Researcher: How does this antibody Fv sit on its target, acyl carrier protein?

Target: MRHEWGQQPVIPVAGSRRKHGPADFTFAWRCTVDVYERVKRIIVDQLGVDEAKVTPEARFRQDLEADSLDLVELIMAFEEEFGGEISDEDAQKITSVGEAVNYLQSHMKE

Starting design: VH: EVHLVESGGALVKPGGSLKLSCAASGFTISLAMTSWVRQTPDKRLEWVATIGPGGNSKYYPDSVKGQFTISRDNAKNTLYLQMSSLKSEDTAMYYCSIRGIDFKMYWGQGTSVTVSS VL: DVLMTQTPLSLPVSLGDQASISCKSSQSLDDDDDDDELEWYLQKPGQSPKLLVYKVSVLYSGVPDRFSGSGSGTDFTLKISRVEAEDLGTYYCFQAIRNNAAFGGGTKLEIK

Predicted complex (target, then binder):
Amino acid sequence: MRHEWGQQPVIPVAGSRRKHGPADFTFAWRCTVDVYERVKRIIVDQLGVDEAKVTPEARFRQDLEADSLDLVELIMAFEEEFGGEISDEDAQKITSVGEAVNYLQSHMKE
Amino acid sequence: EVHLVESGGALVKPGGSLKLSCAASGFTISLAMTSWVRQTPDKRLEWVATIGPGGNSKYYPDSVKGQFTISRDNAKNTLYLQMSSLKSEDTAMYYCSIRGIDFKMYWGQGTSVTVSS
Amino acid sequence: DVLMTQTPLSLPVSLGDQASISCKSSQSLDDDDDDDELEWYLQKPGQSPKLLVYKVSVLYSGVPDRFSGSGSGTDFTLKISRVEAEDLGTYYCFQAIRNNAAFGGGTKLEIK
């Protein structure tokens, strides 16, 4: 992995991207970390919060002080970055950074 | 502020079973790489199981494959280790170990398992 | 399964000495375009292990810069430039590669 920075990992597609098989837990870990880093970048850019506050446990409203407009804009930015659409029903379930990462890792195709 | 508390360790006879728990607070385990590591009386550390973030990927060394089962209940924020067919070699302090996606690393205090006739 | 061999098993030092601990893997960690996933842990008496170094050479948060990790392939080294009393305990290397993981046998850093 001498090119981690220069060859961005794609959102994982189970079993298709590994030289050593789909069970390699270093590959799965790196893919999850990449989604988190991209989500964190969006949150810092959109909310102007200190990067140190954007932990997986941080809640958008309570901990990052996002208002309703901020949340709409965050959802739209996530859709743009990861490709696809987040339904209003699913958006209501995304209340923390970790929930966003889990959703995006599971549901976005690109 | 993050706490990991293992429980369920006991003295059992050979051939017995135990289920260990690791309850996490202040940290969300569903996005973590979560593991069980044991320390035998001679102070060797042995990795015994890992469960990946989505909960579908489970990994074991050959020494415990088929004997131990790692699992996780995300709603309870709790990691488990089901142990069966226990042998004297399984006597150890069992730790849970959690690596968050923000690279923070946590260990519990351990729970003691003794397998003796 | 991967086998990790640490030397020495015991390393007596005086405070202020430089210390060096070796870890050898039975398999190459430098496989294809993957990063090395070699880690170092310190366990102080009565405590759980704590992460010191990951990815061979990256210091974990809060670890003083007198610690350094290096190596490639199958041979890895942890160095402490000036041993302090808080550094005493047992050091373990650890590797996760493919679907396996292993600790080294440990090196006890202790006062002469």
């Amino acid at each position: 992995m001498r090119h981690e920075w220069g060859q961005q990992p794609v959102i994982p597609v189970a079993g298709s991207r590994r030289k050593h098989g789909p069970a390699d837990f270093t590959f799965a870990w790196r893919c999850t970390v990449d989604v988190y880093e991209r989500v964190k970048r969006i949150i810092v850019d959109q909310l102007g919060v200190d990067e140190a506050k954007v932990t997986p446990e941080a809640r958008f409203r309570q901990d990052l002080e996002a208002d309703s407009l901020d949340l709409v804009e965050l959802i739209m930015a996530f859709e743009e970055e990861f490709g696809g659409e987040i339904s209003d029903e699913d958006a209501q379930k995304i209340t923390s950074v970790g929930e966003a990462v889990n959703y995006l890792q599971s549901h976005m195709k690109e | 502020e993050v706490h990991l508390v293992e429980s369920g360790g006991a003295l059992v006879k050979p051939g017995g079973s135990l289920k260990l728990s690791c309850a996490a607070s202040g940290f969300t385990i569903s996005l973590a790489m979560t593991s069980w590591v044991r320390q035998t009386p001679d102070k060797r550390l042995e990795w015994v199981a890992t469960i990946g973030p989505g909960g579908n990927s489970k990994y074991y060394p050959d020494s415990v494959k088929g004997q131990f089962t790692i699992s996780r209940d995300n709603a309870k924020n709790t990691l488990y280790l089901q142990m069966s067919s226990l042998k004297s070699e399984d006597t150890a302090m069992y730790y849970c170990s959690i690596r968050g996606i923000d690279f923070k690393m946590y260990w519990g205090q351990g729970t003691s398992v003794t397998v003796s006739s | 399964d991967v086998l990790m061999t640490q030397t020495p098993l015991s390393l007596p030092v005086s405070l202020g000495d430089q210390a060096s601990i070796s870890c050898k893997s039975s398999q190459s960690l430098d496989d294809d375009d993957d990063d090395d996933e070699l880690e170092w842990y310190l366990q102080k008496p009565g405590q759980s292990p704590k992460l010191l170094v990951y990815k061979v050479s990256v210091l974990y948060s809060g670890v003083p810069d007198r610690f350094s990790g290096s190596g490639s392939g199958t041979d890895f080294t942890l160095k402490i430039s000036r041993v302090e009393a808080e550094d005493l305990g047992t050091y373990y290397c650890f590797q996760a590669i493919r679907n396996n993981a292993a600790f080294g046998g440990g090196t006890k850093l202790e006062i002469k």

Modeller: It has no reliably predicted pose. All structures and outcomes here are computed by comparing modelled interfaces, not measured. Numbering is sequential along each chain, and residues without a VH or VL label are the target's. Each variant is made from, and compared with, the incumbent, the best design so far.

Researcher: Is predicted binding diminished in the variant with VH Ile101Arg, VL Asp31Thr and VL Ala96Gly?

Modeller: Yes, diminished. These mutations fall in CDR-H3, L1 and L3, but neither design docks convincingly, so contacts cannot explain the drop.

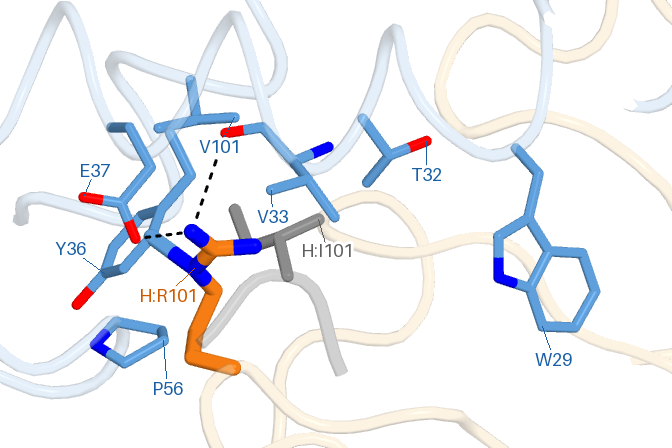
VH Ile101Arg near target Trp29, Tyr36 and Pro56, with the old side chain gray, the new orange and target residues blue. Only one of the repeated predictions is pictured each time, with dashes for its possible hydrogen bonds; the text goes by what most predictions agree on, which may be fewer bonds.

Researcher: Briefly: VH Arg99Thr, VL Asp32Gly, VL Ala101Leu and binding?

Modeller: They impair it, as modelled. Two loop charges disappear, but the pose remains uncertain and the cause unclear.

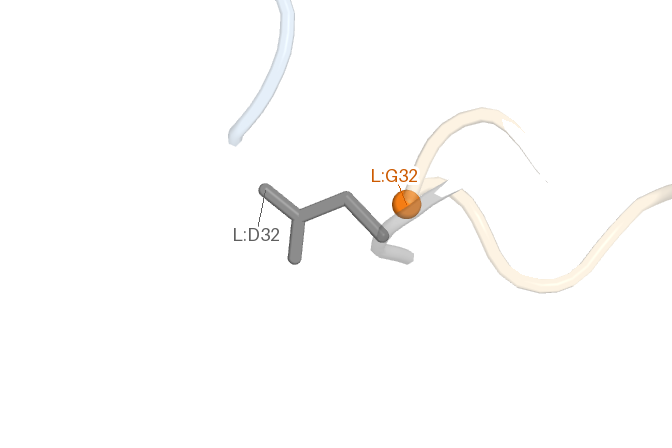
VL Asp32Gly, with the old binder overlaid on the new pose and no target residue close enough to show.

Researcher: How is the thermodynamic favourability of binding affected by VH Ala32Ile, VH Ile101Met and VL Asp31Tyr?

Modeller: It is predicted to go down. The added hydrophobic bulk yields no dependable pose to interpret, and the starting design stays.

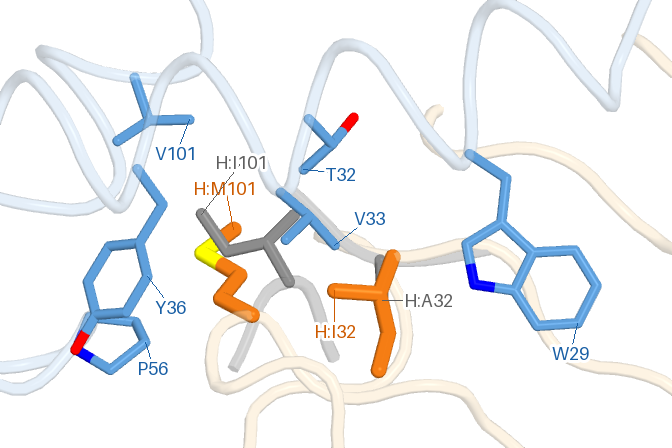
VH Ile101Met and Ala32Ile near target Trp29, Tyr36 and Pro56.

Researcher: Does VH Gly52Ile help or hurt?

Modeller: It helps predicted binding, and a defined pose appears. Where glycine offered no side chain, this CDR-H2 isoleucine rests against Phe25, Ala28 and Trp29 on a target helix. Covering that hydrophobic patch probably anchors the antibody. This becomes the incumbent.

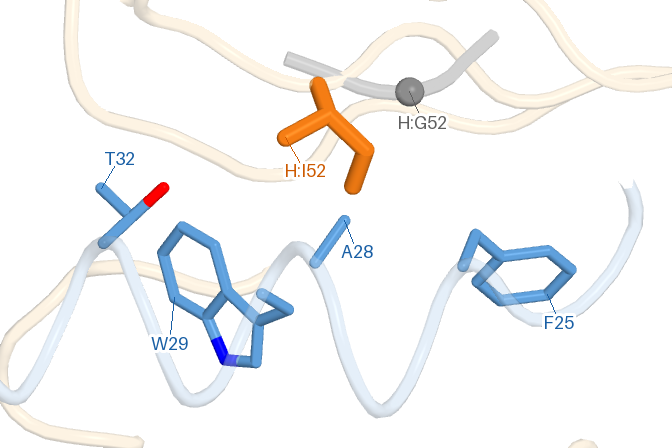
VH Gly52Ile with target Phe25, Ala28 and Trp29.

Researcher: Does VL Ala96Ser diminish binding?

Modeller: No, predicted binding is about level. Both CDR-L3 residues lie against Phe25 and hydrogen-bond to Thr26 through their backbone, so the hydroxyl seems to add little. VH Gly54 loses a backbone bond to Asn102. The incumbent stands.

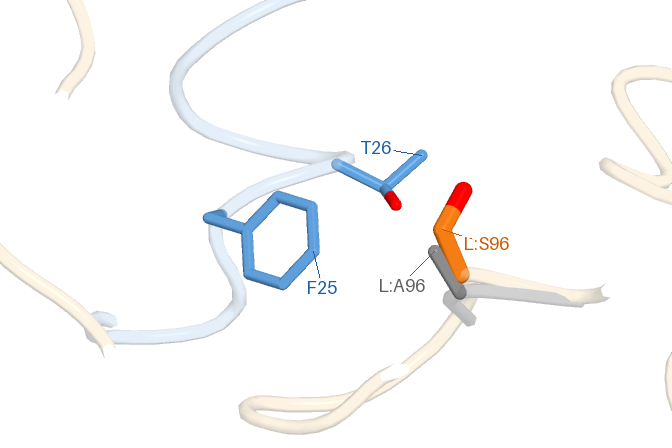
VL Ala96Ser with target Phe25 and Thr26, the old binder overlaid on the new pose.

Researcher: Briefly: VH Ser30Asp, VH Ile101Ser, VL Arg98Lys and binding?

Modeller: No appreciable predicted effect, so none is kept. The pose shifts. Serine gives up the isoleucine's packing on Trp29, Val33 and Tyr36, while VH Arg99 and Phe103 move against Trp29. Lysine escapes the arginine's like-charge encounter with Arg18, and VH position 30 still only grazes Asn102. Gains and losses may cancel.

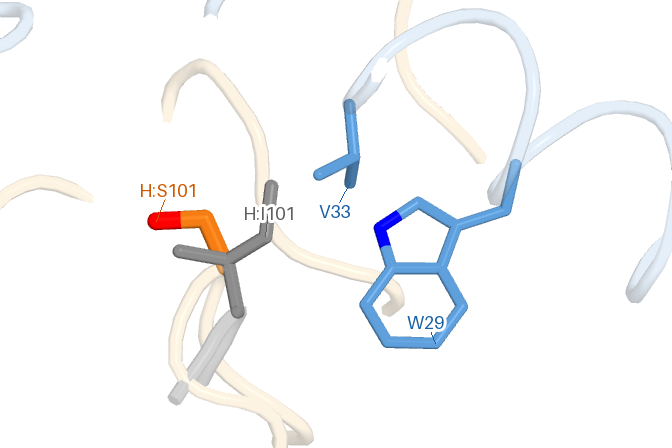
VH Ile101Ser with target Trp29 and Val33, the old binder overlaid on the new pose.

Researcher: How does VH Leu31Phe affect the favourability of binding?

Modeller: It goes up greatly in the prediction. In CDR-H1, leucine meets Pro56, Gly98 and Val101. Phenylalanine keeps the first two, leaves Val101 and reaches Glu57 and Glu99. A flat ring plausibly suits the surface where a loop meets a helix, since proline, glycine and glutamate's carbon stem can all support it. It is carried forward, although VH Ile52 leaves Ala28 and VH Gly54 loses its Asn102 bond.

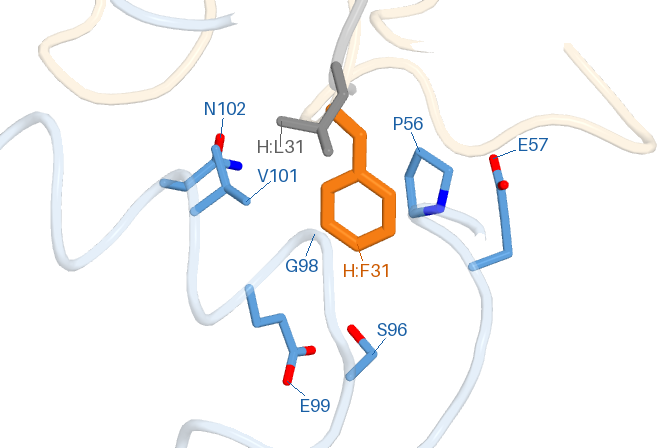
VH Leu31Phe with target Pro56, Glu57, Gly98 and Glu99.

Researcher: Does VL Arg98Gly help or hurt?

Modeller: Neither, by prediction. The CDR-L3 arginine only brushes Asp24. Glycine makes a backbone-to-backbone hydrogen bond with Thr26, but VL Ala96 loses its own bond there, which looks like an even trade despite small gains elsewhere. The incumbent stays.

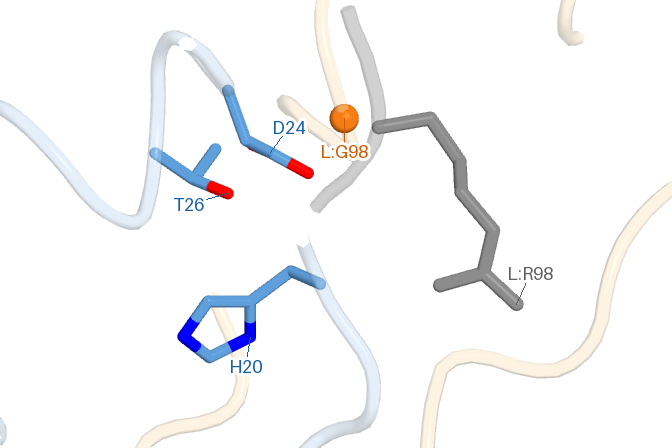
VL Arg98Gly with target His20, Asp24 and Thr26.

Researcher: Is binding diminished with VH Ser30Asn, Gly54Ala and Ile101Phe?

Modeller: No; predicted binding is enhanced, and all three are kept. At the CDR-H3 position, phenylalanine retains Trp29, Tyr36 and Pro56, leaves Val33 and adds Thr32, Gly98 and Val101, spanning two helices. The alanine settles against Gln105, where glycine made only glancing contact, and the asparagine preserves a backbone bond to Asn102. The ring's wider hydrophobic coverage is a plausible contributor, but no mutation can be credited alone.

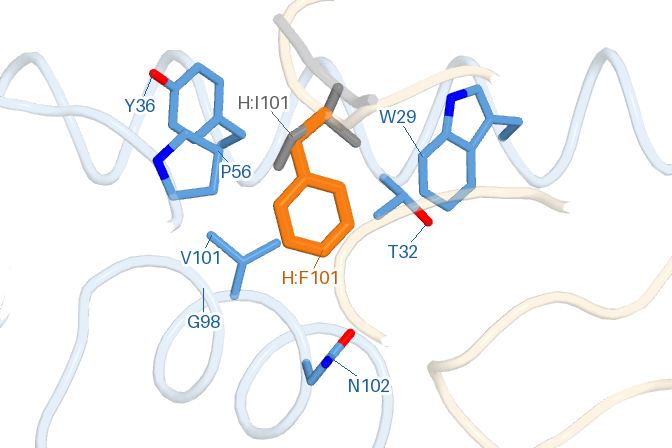
VH Ile101Phe with target Trp29, Thr32, Tyr36, Pro56 and Val101.

Researcher: Briefly: VH Met33Phe, VH Phe101Trp, VL Asp30Trp and binding?

Modeller: They impair predicted binding and are dropped. The pose moves: VH position 33 loses Phe25, VH position 101 loses Trp29, and VH Ile52 loses both. The VL tryptophan finds no lasting partner. The larger VH side chains may crowd the hydrophobic patch, though their effects cannot be separated.

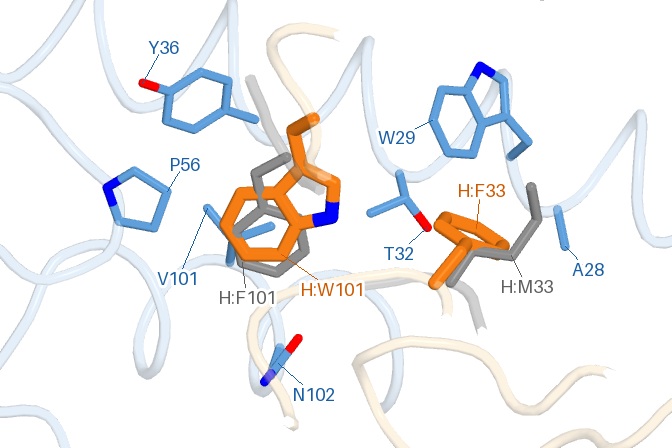
VH Phe101Trp and Met33Phe with target Ala28, Trp29, Thr32 and Tyr36.

Researcher: How is the favourability of binding affected by VL Glu37Leu?

Modeller: It is essentially unaffected in the model. The CDR-L1 glutamate touches Thr26 and forms a salt bridge with Arg30, whereas leucine simply leans on Arg30. Such bridges can be worth little, because both charges must shed water to pair. The incumbent remains.

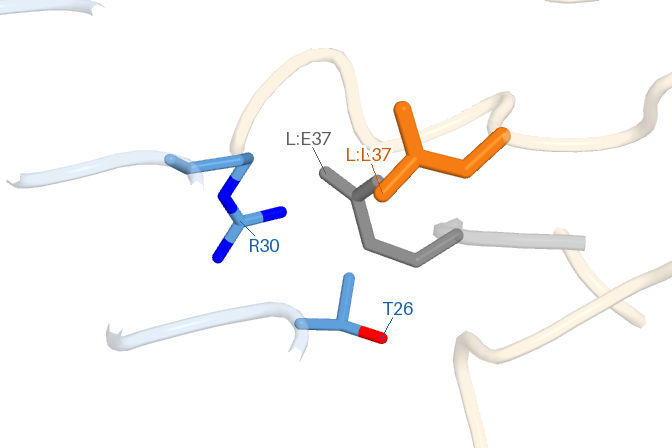
VL Glu37Leu with target Thr26 and Arg30.

Researcher: Do VH Ala32Gly, VH Gly55Ser and VL Arg98Gly help or hurt?

Modeller: They help predicted binding, giving a new incumbent. The VL glycine replaces arginine's hydrogen bond to the Lys19 backbone with backbone bonding to Thr26. VH Tyr59 and VL Asn99 gain contact with Asp24, and VH Asp102 with Pro56, while VL Glu37 loses its packing. Neither mutated VH residue touches much. Since VL Arg98Gly alone was neutral on an earlier incumbent, the gain may depend on the combination or the changed background.

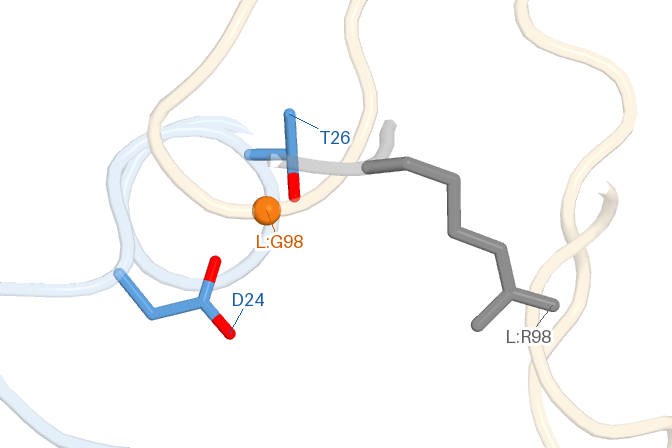
VL Arg98Gly with target Asp24 and Thr26, the old binder overlaid on the new pose.

Researcher: Does VH Phe31Leu diminish binding?

Modeller: Yes, predicted binding is greatly diminished. Leucine still meets Pro56, Glu57 and Gly98 but misses Glu99. In CDR-H3, VH Arg99 also loses Trp29, and VH Phe101 loses Asn102. The ring may therefore steady the wider interface as well as cover its own patch. Phenylalanine stays.

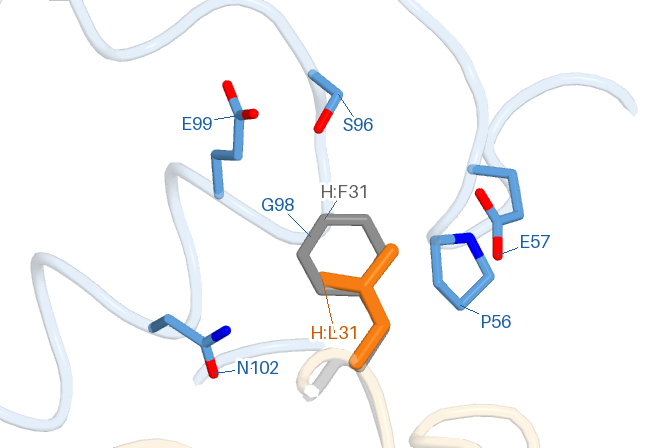
VH Phe31Leu with target Pro56, Glu57, Gly98 and Glu99.

Researcher: Briefly: VL Asp31Glu and binding?

Modeller: No real predicted effect. Neither acid holds a contact with the target from this CDR-L1 position, so the incumbent is unchanged.

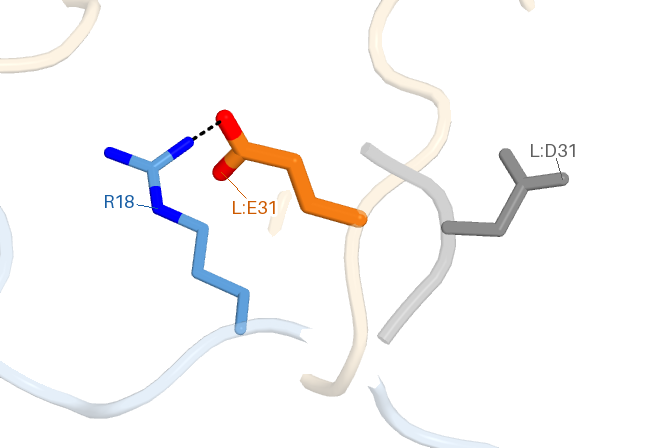
VL Asp31Glu near target Arg18, the old binder overlaid on the new pose.

Researcher: How do VL Asp30Leu, Asp31Glu and Asp35Asn affect the favourability of binding?

Modeller: It is predicted to stay about the same, and they are not kept. None of these aspartates has a persistent partner, and among the replacements only the glutamate grazes Arg18. That probably explains why removing two negative charges matters so little.

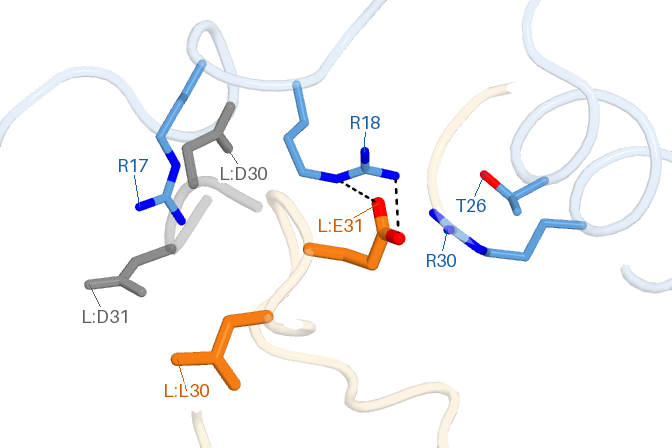
VL Asp31Glu and Asp30Leu near target Arg17, Arg18 and Arg30, the old binder overlaid on the new pose.

Researcher: Does VL Glu37Leu help or hurt on this incumbent?

Modeller: Neither, in the prediction. Glutamate now only skims Arg30. Leucine contacts Thr26 instead, while VH Arg99 loses Trp29. The position seems to tolerate either chemistry, and glutamate remains.

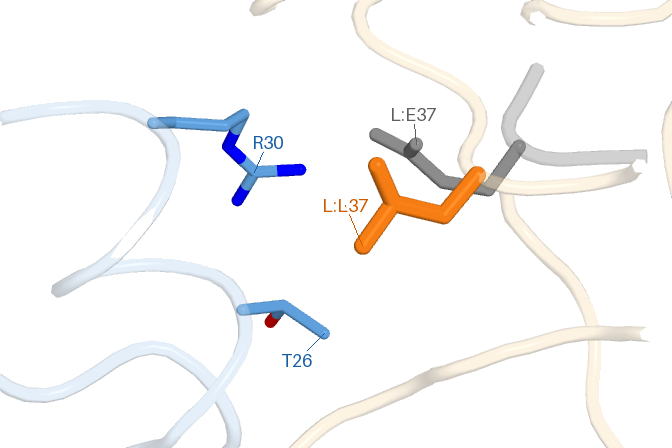
VL Glu37Leu with target Thr26 and Arg30.

Researcher: Is binding diminished by VL Asn100Ser?

Modeller: No, it is predicted to be undiminished, but no better. Both small polar CDR-L3 residues just brush Phe25, so little appears to be at stake. The incumbent stays.

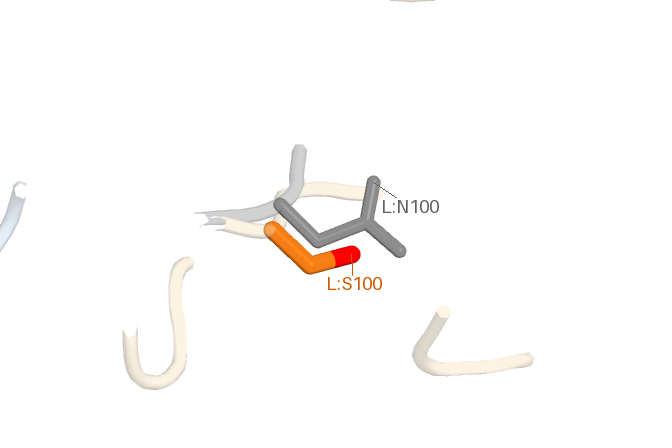
VL Asn100Ser, with no target residue close enough to show.

Researcher: Which design is best overall?

Modeller: The one carrying VH Ser30Asn, Leu31Phe, Ala32Gly, Gly52Ile, Gly54Ala, Gly55Ser and Ile101Phe, with VL Arg98Gly. It has a confidently modelled interface and far better predicted binding than the start.

Final design: VH: EVHLVESGGALVKPGGSLKLSCAASGFTINFGMTSWVRQTPDKRLEWVATIIPASNSKYYPDSVKGQFTISRDNAKNTLYLQMSSLKSEDTAMYYCSIRGFDFKMYWGQGTSVTVSS VL: DVLMTQTPLSLPVSLGDQASISCKSSQSLDDDDDDDELEWYLQKPGQSPKLLVYKVSVLYSGVPDRFSGSGSGTDFTLKISRVEAEDLGTYYCFQAIGNNAAFGGGTKLEIK

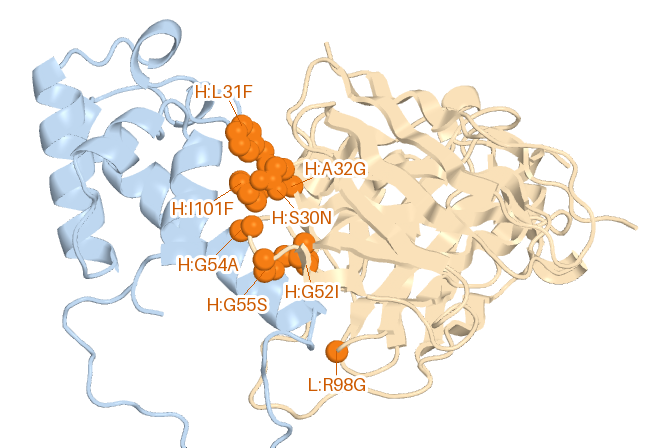
The whole final complex, target pale blue and binder pale orange, with side chains that differ from the start as orange spheres.

Researcher: What does this target want from a binder?

Modeller: The predictions favor hydrophobic cover from VH. The clearest single-mutation evidence supports an aromatic ring at VH position 31, over Pro56, Glu57, Gly98 and Glu99, and an aliphatic side chain at VH position 52, against Trp29. VH Met33, Trp47 and Tyr59 cover Phe25. VH Phe101 spans Trp29, Tyr36, Pro56 and Val101, although its contribution is never isolated.

Around that core, the favored design uses polar contacts: VH Thr28 hydrogen-bonds to Glu57, the VH Asn30 backbone to Asn102 and the VL Gly98 backbone to Thr26. VL Asp32 pairs with Arg17.

The predictions argue against shrinking VH Phe31 to leucine and, less certainly, against enlarging VH positions 33 and 101 together. They show little to gain from the substitutions tried at the CDR-L1 fringe, or from small swaps at VL positions 96 and 100.